# Mutating a minibinder against an ASCH domain protein

The target is an ASCH domain-containing protein from Methanocella paludicola, or possibly one domain of it. The site takes in its N-terminal segment, a beta strand and the surrounding loops and helices.

Target sequence: MLRAIGMVDESVEKMWKDYLKSAGVSSATYTAWQFGRTPEVADELAALVIEGRKRATTGLAFEYELEGEPLPKKGDLSIVLGGDGRARCIIRTTSVRIMPFGDVPEEFAWKEGEDDRSLRSWREVHERVFTLDCESIGRKFGPDMQVVCEEFEVVFQ

The binder is a 66-residue miniprotein with a beta sheet and a C-terminal helix.

Starting binder: MRWSNVKRYRVIRDPNGDIVKIYVYYRDGAVIIVYEEDGRLWLKYRKGDEERTFEVTEEEVEEILR

Computed backbone of the complex, before any changes:
């Protein structure tokens, strides 16, 4: 019987148990991840989430298909990790929209809450990030590629 | 950087709160799935069209997922 795995930091298990107890719920599943690719960015973006500034995130739709990972759906619970793999908060998905990258509206860029929150800045950063992601698996990024626009709220810290 | 190769992980628990399955998604597109079936512990590796499944011990899981 698998009770604990070292890759899952004990703070993640503690936060999950505390949340379930406080909310009076029995959820079987959570996903845990860090924002960004470096510990510094992960800590910065997690802080924005906790402040209520960052309320959305964007992913590449094809990556879900390639990995066999279910698309996010409203009501999903996720544990946001810092750069050290420790739990920072729990978010609940409130909206999911799938659209071409070029169609992402200014209102969504504002909700994602990064940099100056402009659509111009959002496009610049995400083109760079998604180009690197695509290249790492032998693909080319383009504005017609489908993205998963996920909105969320903090439900526990 | 402890988690630089892991993109995300998903944990499934039984009603008692014990972990019965975990998915580990790697940045290179690899996926490891550890699960219990009929009292035995299994590890499935998946990347692209390649898929392999092994019976494992808890110690082996810790080593693989370190």
């Amino acid at each position: 019987m698998l009770r604990a795995i070292g890759m899952v930091d004990e703070s993640v298990e503690k936060m999950w148990k505390d949340y379930l107890k406080s909310a009076g719920v029995s959820s079987a599943t959570y996903t845990a991840w860090q924002f960004g690719r470096t510990p510094e960015v992960a800590d910065e973006l997690a802080a924005l989430v906790i402040e209520g500034r960052k309320r959305a995130t964007t992913g590449l739709a094809f990556e879900y298909e390639l990995e066999g990972e279910p698309l996010p759906k409203k009501g999903d619970l996720s544990i946001v990790l810092g750069g050290d793999g420790r739990a920072r908060c729990i978010i609940r998905t409130t909206s999911v929209r799938i659209m071409p990258f070029g169609d992402v509206p200014e209102e969504f860029a504002w909700k994602e809450g990064e940099d100056d929150r402009s659509l111009r800045s959002w496009r610049e950063v995400h083109e760079r990030v998604f180009t690197l992601d695509c290249e790492s698996i032998g693909r080319k990024f383009g504005p017609d590629m489908q993205v998963v626009c996920e909105e969320f709220e903090v439900v526990f810290q | 950087m402890r988690w630089s190769n892991v993109k995300r992980y998903r944990v499934i628990r039984d009603p008692n709160g014990d972990i019965v399955k975990i998915y580990v998604y790697y940045r290179d597109g690899a996926v490891i799935i550890v699960y219990e079936e009929d009292g035995r512990l299994w590890l499935k590796y998946r990347k692209g069209d390649e898929e392999r499944t092994f019976e494992v011990t808890e110690e082996e899981v810790e080593e693989i997922l370190r």

Nothing here is measured: structures and outcomes are all computed. Each trial is compared with the parent, the best design up to that point. Mutations are always in the binder.

## Trial 1: Trp3→Leu, Arg27→Trp, Glu36→Val, Thr53→Val

The variant with Trp3→Leu, Arg27→Trp, Glu36→Val and Thr53→Val is predicted to bind more weakly than the parent. Trp27 replaces a positive charge near target Arg37 with packing against target Gly36 and Arg37, which looks sensible. But Leu3 gives up the contact with target Met7, and the binder's Ile19 and Glu62 lose hydrogen bonds to the target's N-terminal backbone. Val36 still meets target Met1, and position 53 stays off the interface.

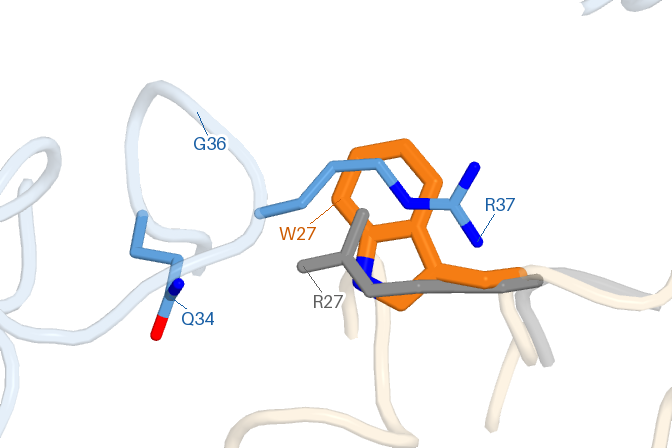
Arg27→Trp beside target Gln34, Gly36 and Arg37, with the old side chain gray, the new one orange and target residues blue. Throughout, dashed lines are the polar contacts of just the one model drawn; the discussion ignores those that don't recur across predictions.

## Trial 2: Arg46→Glu

With Arg46→Glu, predicted binding stays put. The arginine, on the fourth strand, donates a hydrogen bond to the backbone of target Glu67. Glutamate makes no lasting contact, so that bond appears dispensable. The parent is kept.

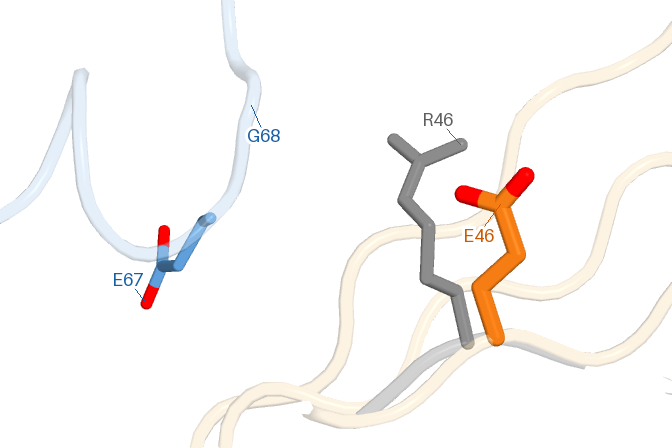
Arg46→Glu near target Glu67 and Gly68.

## Trial 3: Val11→Asn

According to the prediction, Val11→Asn binds far worse than the parent, with no reliable pose. Val11, on the first strand, pairs its backbone with target Tyr30 and packs against that residue. Asparagine is polar and less suited to a strand, so it probably undermines both roles.

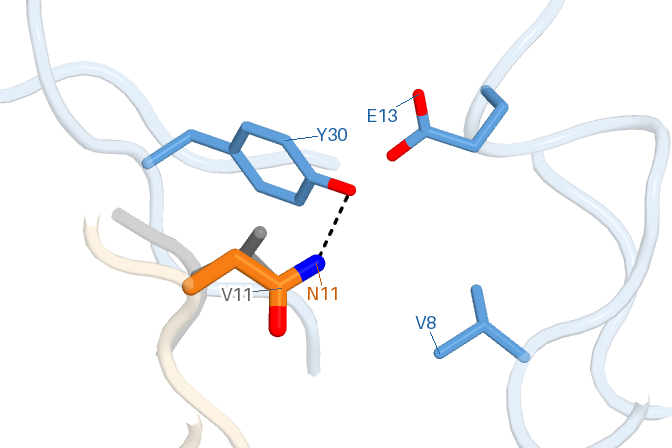
Val11→Asn with target Val8, Glu13 and Tyr30.

## Trial 4: Arg8→Trp, Arg13→Lys, Ile19→Trp, Val31→His

With Arg8→Trp, Arg13→Lys, Ile19→Trp and Val31→His, predicted binding weakens sharply, and the binder cannot be placed with confidence. In the parent, Arg8 lies against target Thr31 and Trp33 and forms a salt bridge with target Glu69. Arg13 pairs with target Glu13, Ile19 holds the target's N-terminus, and Val31 touches target Glu67. Any of these changes could be responsible.

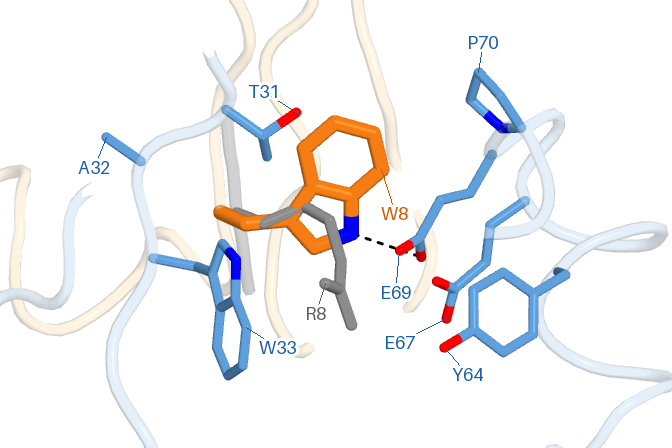
Arg8→Trp among target Thr31, Trp33, Glu67 and Glu69.

## Trial 5: Arg10→Pro

Arg10→Pro is expected to make a much poorer binder than the parent, and no dependable pose emerges. Arg10 packs against target Pro70, but its location probably matters more. It sits between the binder's Tyr9 and Val11, which pair with the target's strand, and proline would distort that stretch of sheet.

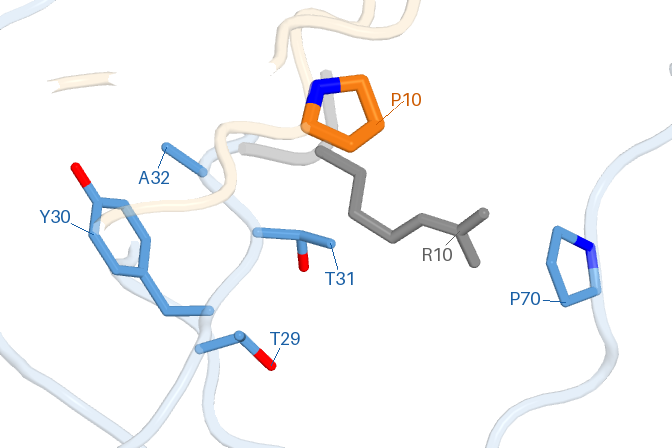
Arg10→Pro beside target Thr29, Tyr30, Thr31, Ala32 and Pro70.

## Trial 6: Val31→Asp

In the Val31→Asp variant, the binder's modelled hold is much weaker. Valine on the third strand packs against target Glu67, whereas aspartate only grazes it. Repulsion between the acids is a plausible cause. The binder's Ile19 and Arg46 also lose hydrogen bonds to the target.

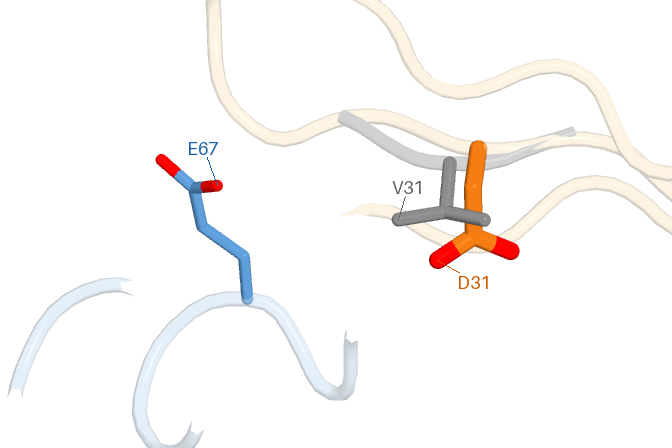
Val31→Asp next to target Glu67.

## Trial 7: Ile12→Lys, Arg46→Glu, Glu58→Phe, Val61→Ala

Combining Ile12→Lys, Arg46→Glu, Glu58→Phe and Val61→Ala is predicted to give weaker binding than the parent. On the helix, Phe58 gains packing against target Arg3 and Ile5, while the smaller Ala61 hardly reaches Ile5. Lys12 only brushes target Thr29, and the binder's Ile19 loses its backbone bond to target Leu2. Arg46→Glu is neutral alone, which casts suspicion on the others.

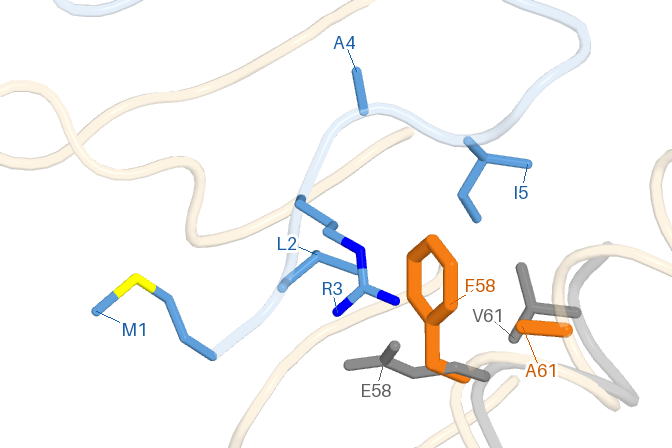
Glu58→Phe and Val61→Ala along target Met1 through Ile5.

## Trial 8: Lys7→Glu, Ile12→Leu, Glu58→Ser, Leu65→Tyr

Under Lys7→Glu, Ile12→Leu, Glu58→Ser and Leu65→Tyr, predicted binding goes down steeply. Reversing the charge at position 7 removes a salt bridge to target Glu67, a reasonable but unisolated suspect. Leu12 and Ser58 make little or no contact. Tyr65 keeps the packing against target Ile5 and Met7 and adds backbone hydrogen bonds, without rescuing the variant.

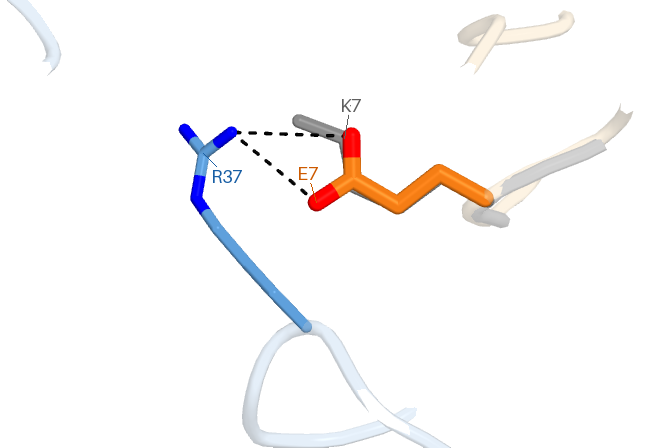
Lys7→Glu near target Arg37, with the old binder superimposed on the new pose.

## Trial 9: Arg8→Ile, Ile12→Leu, Ile19→Met, Glu58→Asp

The prediction has Arg8→Ile, Ile12→Leu, Ile19→Met and Glu58→Asp together binding far worse than the parent, with no trustworthy pose. Isoleucine cannot reproduce Arg8's salt bridge to target Glu69, and methionine may fit target Leu2, Arg3 and Ala4 less well than Ile19. Positions 8 and 19 also change together in trial 4, so their effects remain entangled.

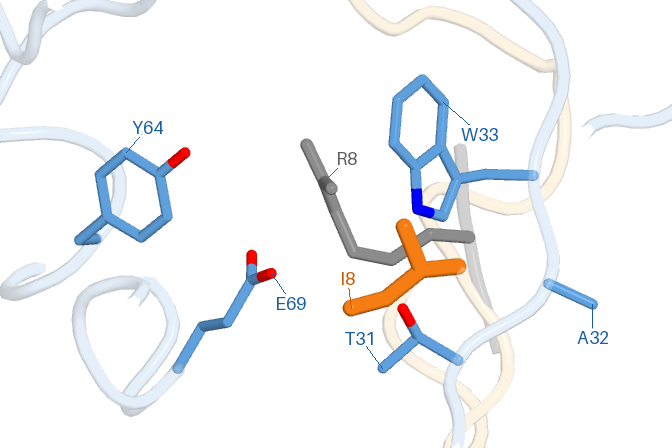
Arg8→Ile among target Thr31, Ala32, Trp33, Tyr64 and Glu69.

## Trial 10: Arg13→Gly

With Arg13→Gly, predicted binding holds steady. The salt bridge to target Glu13 disappears, and the backbone pairs with target Tyr30 instead of Ala28. The binder shifts, and its Arg8 leaves target Thr31 and Trp33 while gaining a salt bridge to Glu67. That rearrangement may offset the loss. The parent stays.

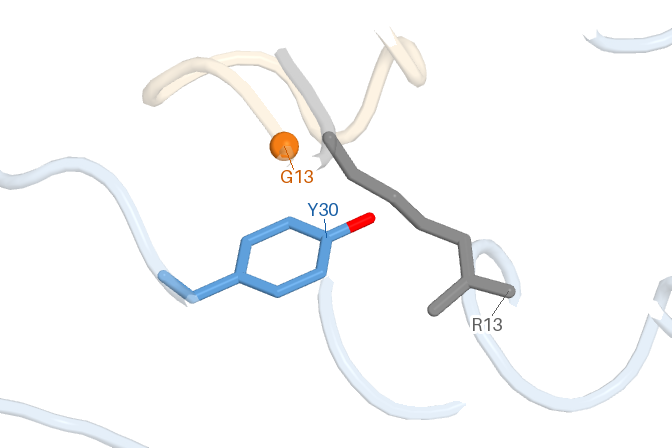
Arg13→Gly near target Tyr30, with the old binder superimposed on the new pose.

## Trial 11: Trp3→Phe, Tyr9→Phe, Ile12→Asn, Glu36→Trp

Trp3→Phe, Tyr9→Phe, Ile12→Asn and Glu36→Trp give a binder expected to be on par with the parent. Phe9 keeps the backbone bond to target Ala32 and the packing on Met7 and Val8, and also reaches target Tyr30 and Leu81. The ring therefore seems to matter more than the hydroxyl. Phe3 and Trp36 lose their positions' contacts, and Asn12 remains marginal. None is carried forward.

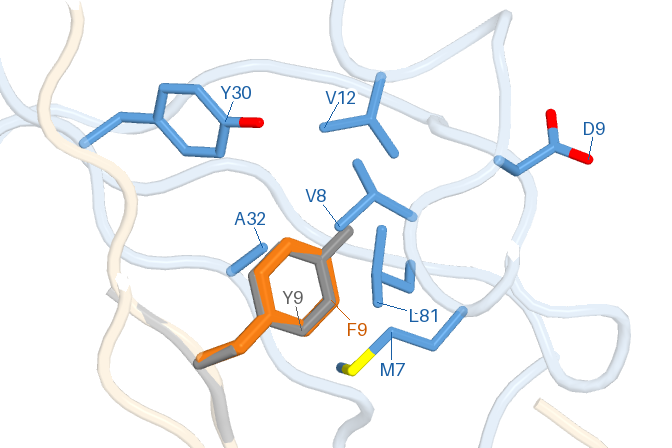
Tyr9→Phe among target Met7, Val8, Tyr30, Ala32 and Leu81.

## Trial 12: Lys7→Arg, Arg8→Lys, Ile22→Lys, Leu65→Ala

With Lys7→Arg, Arg8→Lys, Ile22→Lys and Leu65→Ala, the computed hold on the target is much weaker. Positions 7 and 8 keep their salt bridges, and Arg7 adds one to target Glu69. The likelier trouble is around target Ile5. Lys22 bonds to its backbone instead of packing against it, and Ala65 no longer reaches it.

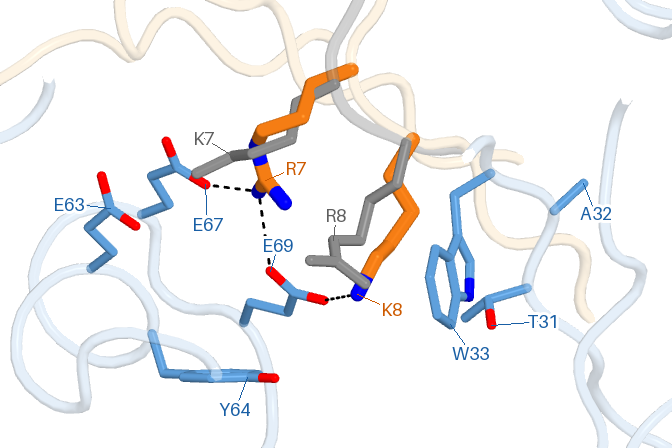
Arg8→Lys and Lys7→Arg near target Thr31, Trp33, Glu67 and Glu69.

## Trial 13: Ile19→Trp, Val24→Tyr, Tyr25→His, Gly29→Asn

The Ile19→Trp, Val24→Tyr, Tyr25→His and Gly29→Asn variant is expected to bind far more weakly than the parent. Trp19 loses the backbone bond to target Leu2 and most of its packing, Tyr24 only skims target Met7, and His25 leaves target Glu69. Asn29 adds little. The pose shifts, perhaps because large rings do not fit where compact aliphatic side chains do.

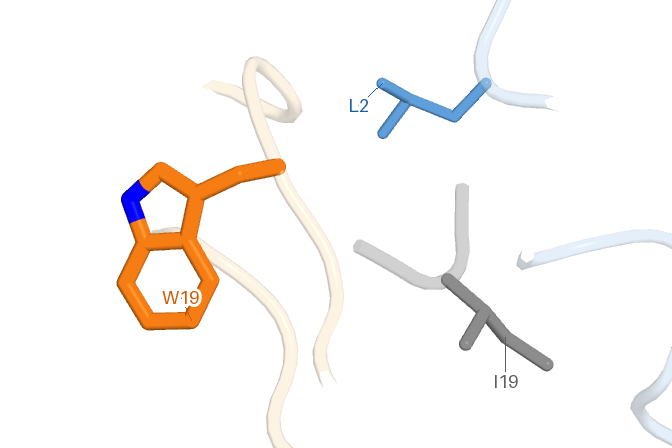
Ile19→Trp near target Leu2, with the old binder superimposed on the new pose.

## Trial 14: Ile12→Thr

With Ile12→Thr, predicted binding goes up. Isoleucine makes only glancing contact with target Ala28 and Thr29, whereas threonine packs against Ala28 and hydrogen-bonds to Thr29. It probably suits this spot because it keeps the beta branching that strands favor and adds a short-reach hydroxyl. This variant becomes the parent.

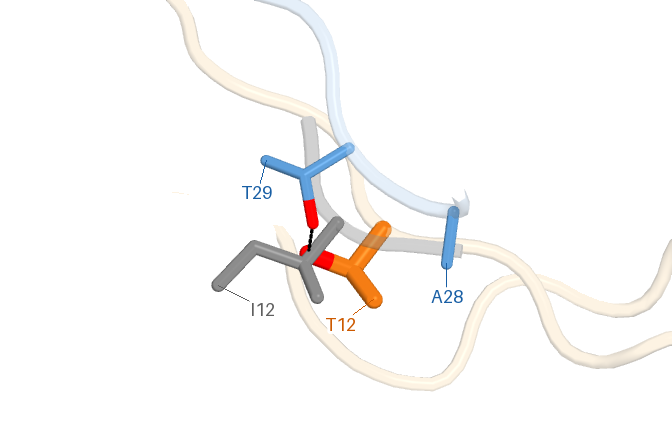
Ile12→Thr beside target Ala28 and Thr29.

## Trial 15: Leu65→Gly

According to the prediction, Leu65→Gly binds much worse than the new parent. Leucine at the end of the helix packs against target Ile5 and Met7. Glycine offers no side chain and may also fray the helix. The binder's Val6 and Tyr9 lose Met7 too, suggesting that Leu65 helps organize a shared hydrophobic cluster.

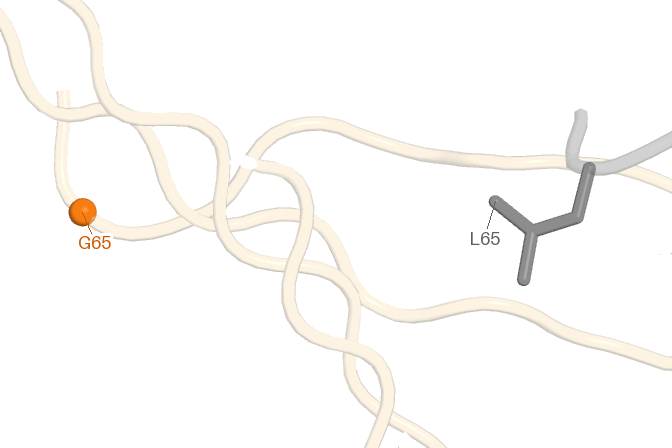
Leu65→Gly, with the old binder superimposed on the new pose and no target residue near enough to draw.

## Trial 16: Gly17→Ala, Asp18→Asn, Tyr25→Leu, Leu65→Tyr

With Gly17→Ala, Asp18→Asn, Tyr25→Leu and Leu65→Tyr, modelled binding weakens. Neutral Asn18 loses the aspartate's salt bridge to target Arg3, and Ala17 has no stable contact. Leu25 packs against target Glu67 and Glu69, while Tyr65 keeps target Met7 but not Ile5. The pose also moves, making individual blame hard to assign.

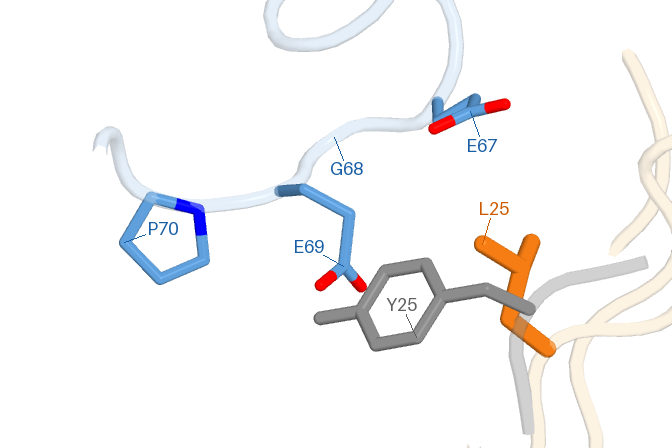
Tyr25→Leu beside target Glu67, Gly68, Glu69 and Pro70.

## Trial 17: Arg46→Trp

Arg46→Trp is predicted to be a far poorer binder than the parent. Tryptophan loses the hydrogen bond to target Glu67 and only brushes Leu66 and Glu67. Glutamate loses that bond harmlessly in the earlier parent, so bulk is the more plausible problem. The disturbance spreads: the binder's Val6 and Tyr9 lose target Met7, and Thr12 loses target Ala28.

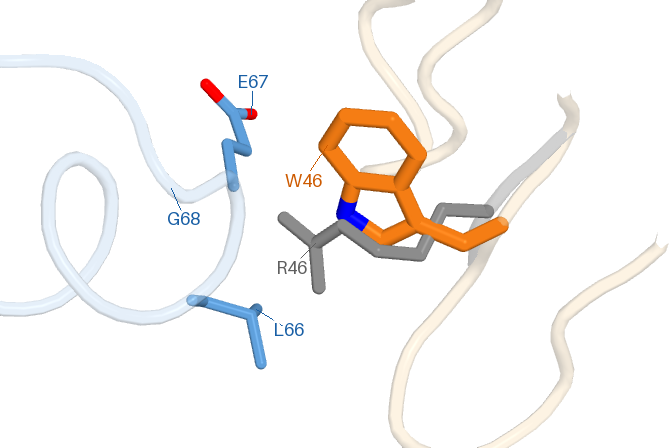
Arg46→Trp near target Leu66, Glu67 and Gly68.

## Trial 18: Arg27→Trp, Glu36→Val, Glu37→Lys, Val61→Ala

With Arg27→Trp, Glu36→Val, Glu37→Lys and Val61→Ala, the predicted hold is essentially unchanged. Trp27 packs against target Gly36 and Arg37, removing the like-charge pairing but also a hydrogen bond to Gly36. Ala61 loses target Leu2, Val36 hardly touches target Met1, and Lys37 stays off the interface. Gains and losses may cancel, and the parent is retained.

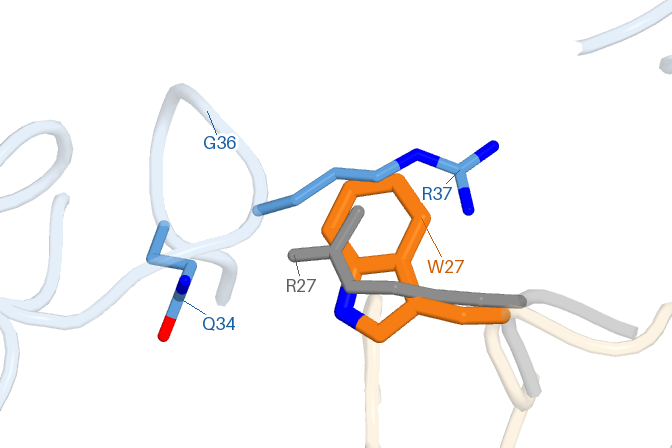
Arg27→Trp against target Gln34, Gly36 and Arg37.

## Trial 19: Met1→Lys, Arg2→Glu, Tyr25→Asn, Arg27→Trp

The Met1→Lys, Arg2→Glu, Tyr25→Asn and Arg27→Trp variant is predicted to bind more strongly than the parent. Asn25 trades packing against target Glu69 for a hydrogen bond to Glu67, and the binder's Arg10 and Tyr23 gain polar contacts with Glu69. Trp27 again rests on target Gly36 and Arg37, while Lys1 and Glu2 make no lasting contact. A better match to the acidic loop may explain the gain, but no mutation is isolated. All are carried forward.

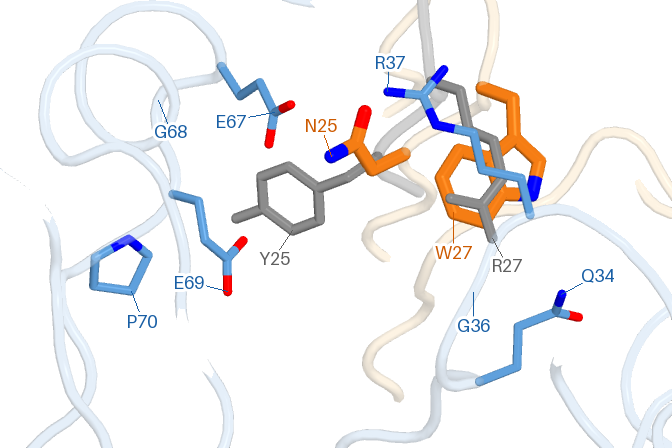
Arg27→Trp and Tyr25→Asn with target Gly36, Arg37, Glu67 and Glu69.

## The resulting design

The best design carries Met1→Lys, Arg2→Glu, Ile12→Thr, Tyr25→Asn and Arg27→Trp. It is predicted to bind far better than the starting binder, with a confidently modelled interface.

Final binder: KEWSNVKRYRVTRDPNGDIVKIYVNYWDGAVIIVYEEDGRLWLKYRKGDEERTFEVTEEEVEEILR

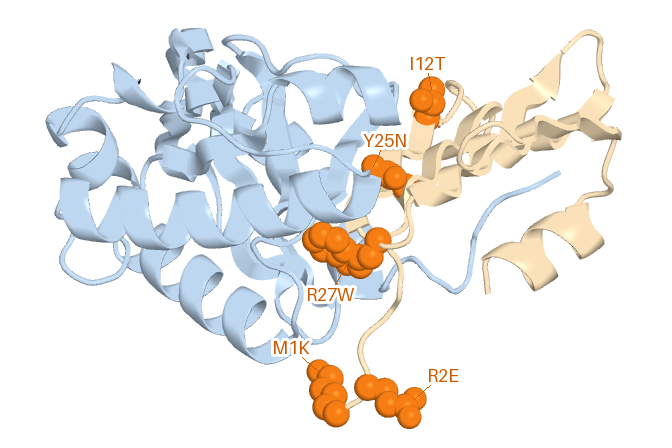
The final complex, with the target pale blue, the binder pale orange and side chains that differ from the start as orange spheres.

## What this target wants

The predictions favor an intact binder strand paired with target Ala28 through Ala32. That means an aromatic ring at binder position 9, a strand-friendly hydrophobic residue such as valine at 11, and threonine at 12 to bond with target Thr29. Avoid proline at 10 and asparagine at 11.

Along the target's N-terminal segment, they favor aliphatic packing against Leu2, Ile5 and Met7 from binder Ile19, Ile22, Val24 and Leu65, with Asp18 facing target Arg3. Only position 65 is tested alone, where glycine is very costly. The rest is inferred from combined mutations.

At target Glu67 and Glu69, they favor positive charges and hydrogen-bond donors, supplied by binder Lys7, Arg8, Arg10, Tyr23 and Asn25. Avoid aspartate at 31 and tryptophan at 46. Binder Trp27 fits against target Arg37, but it appears in worse, equal and better variants, so its own contribution remains open.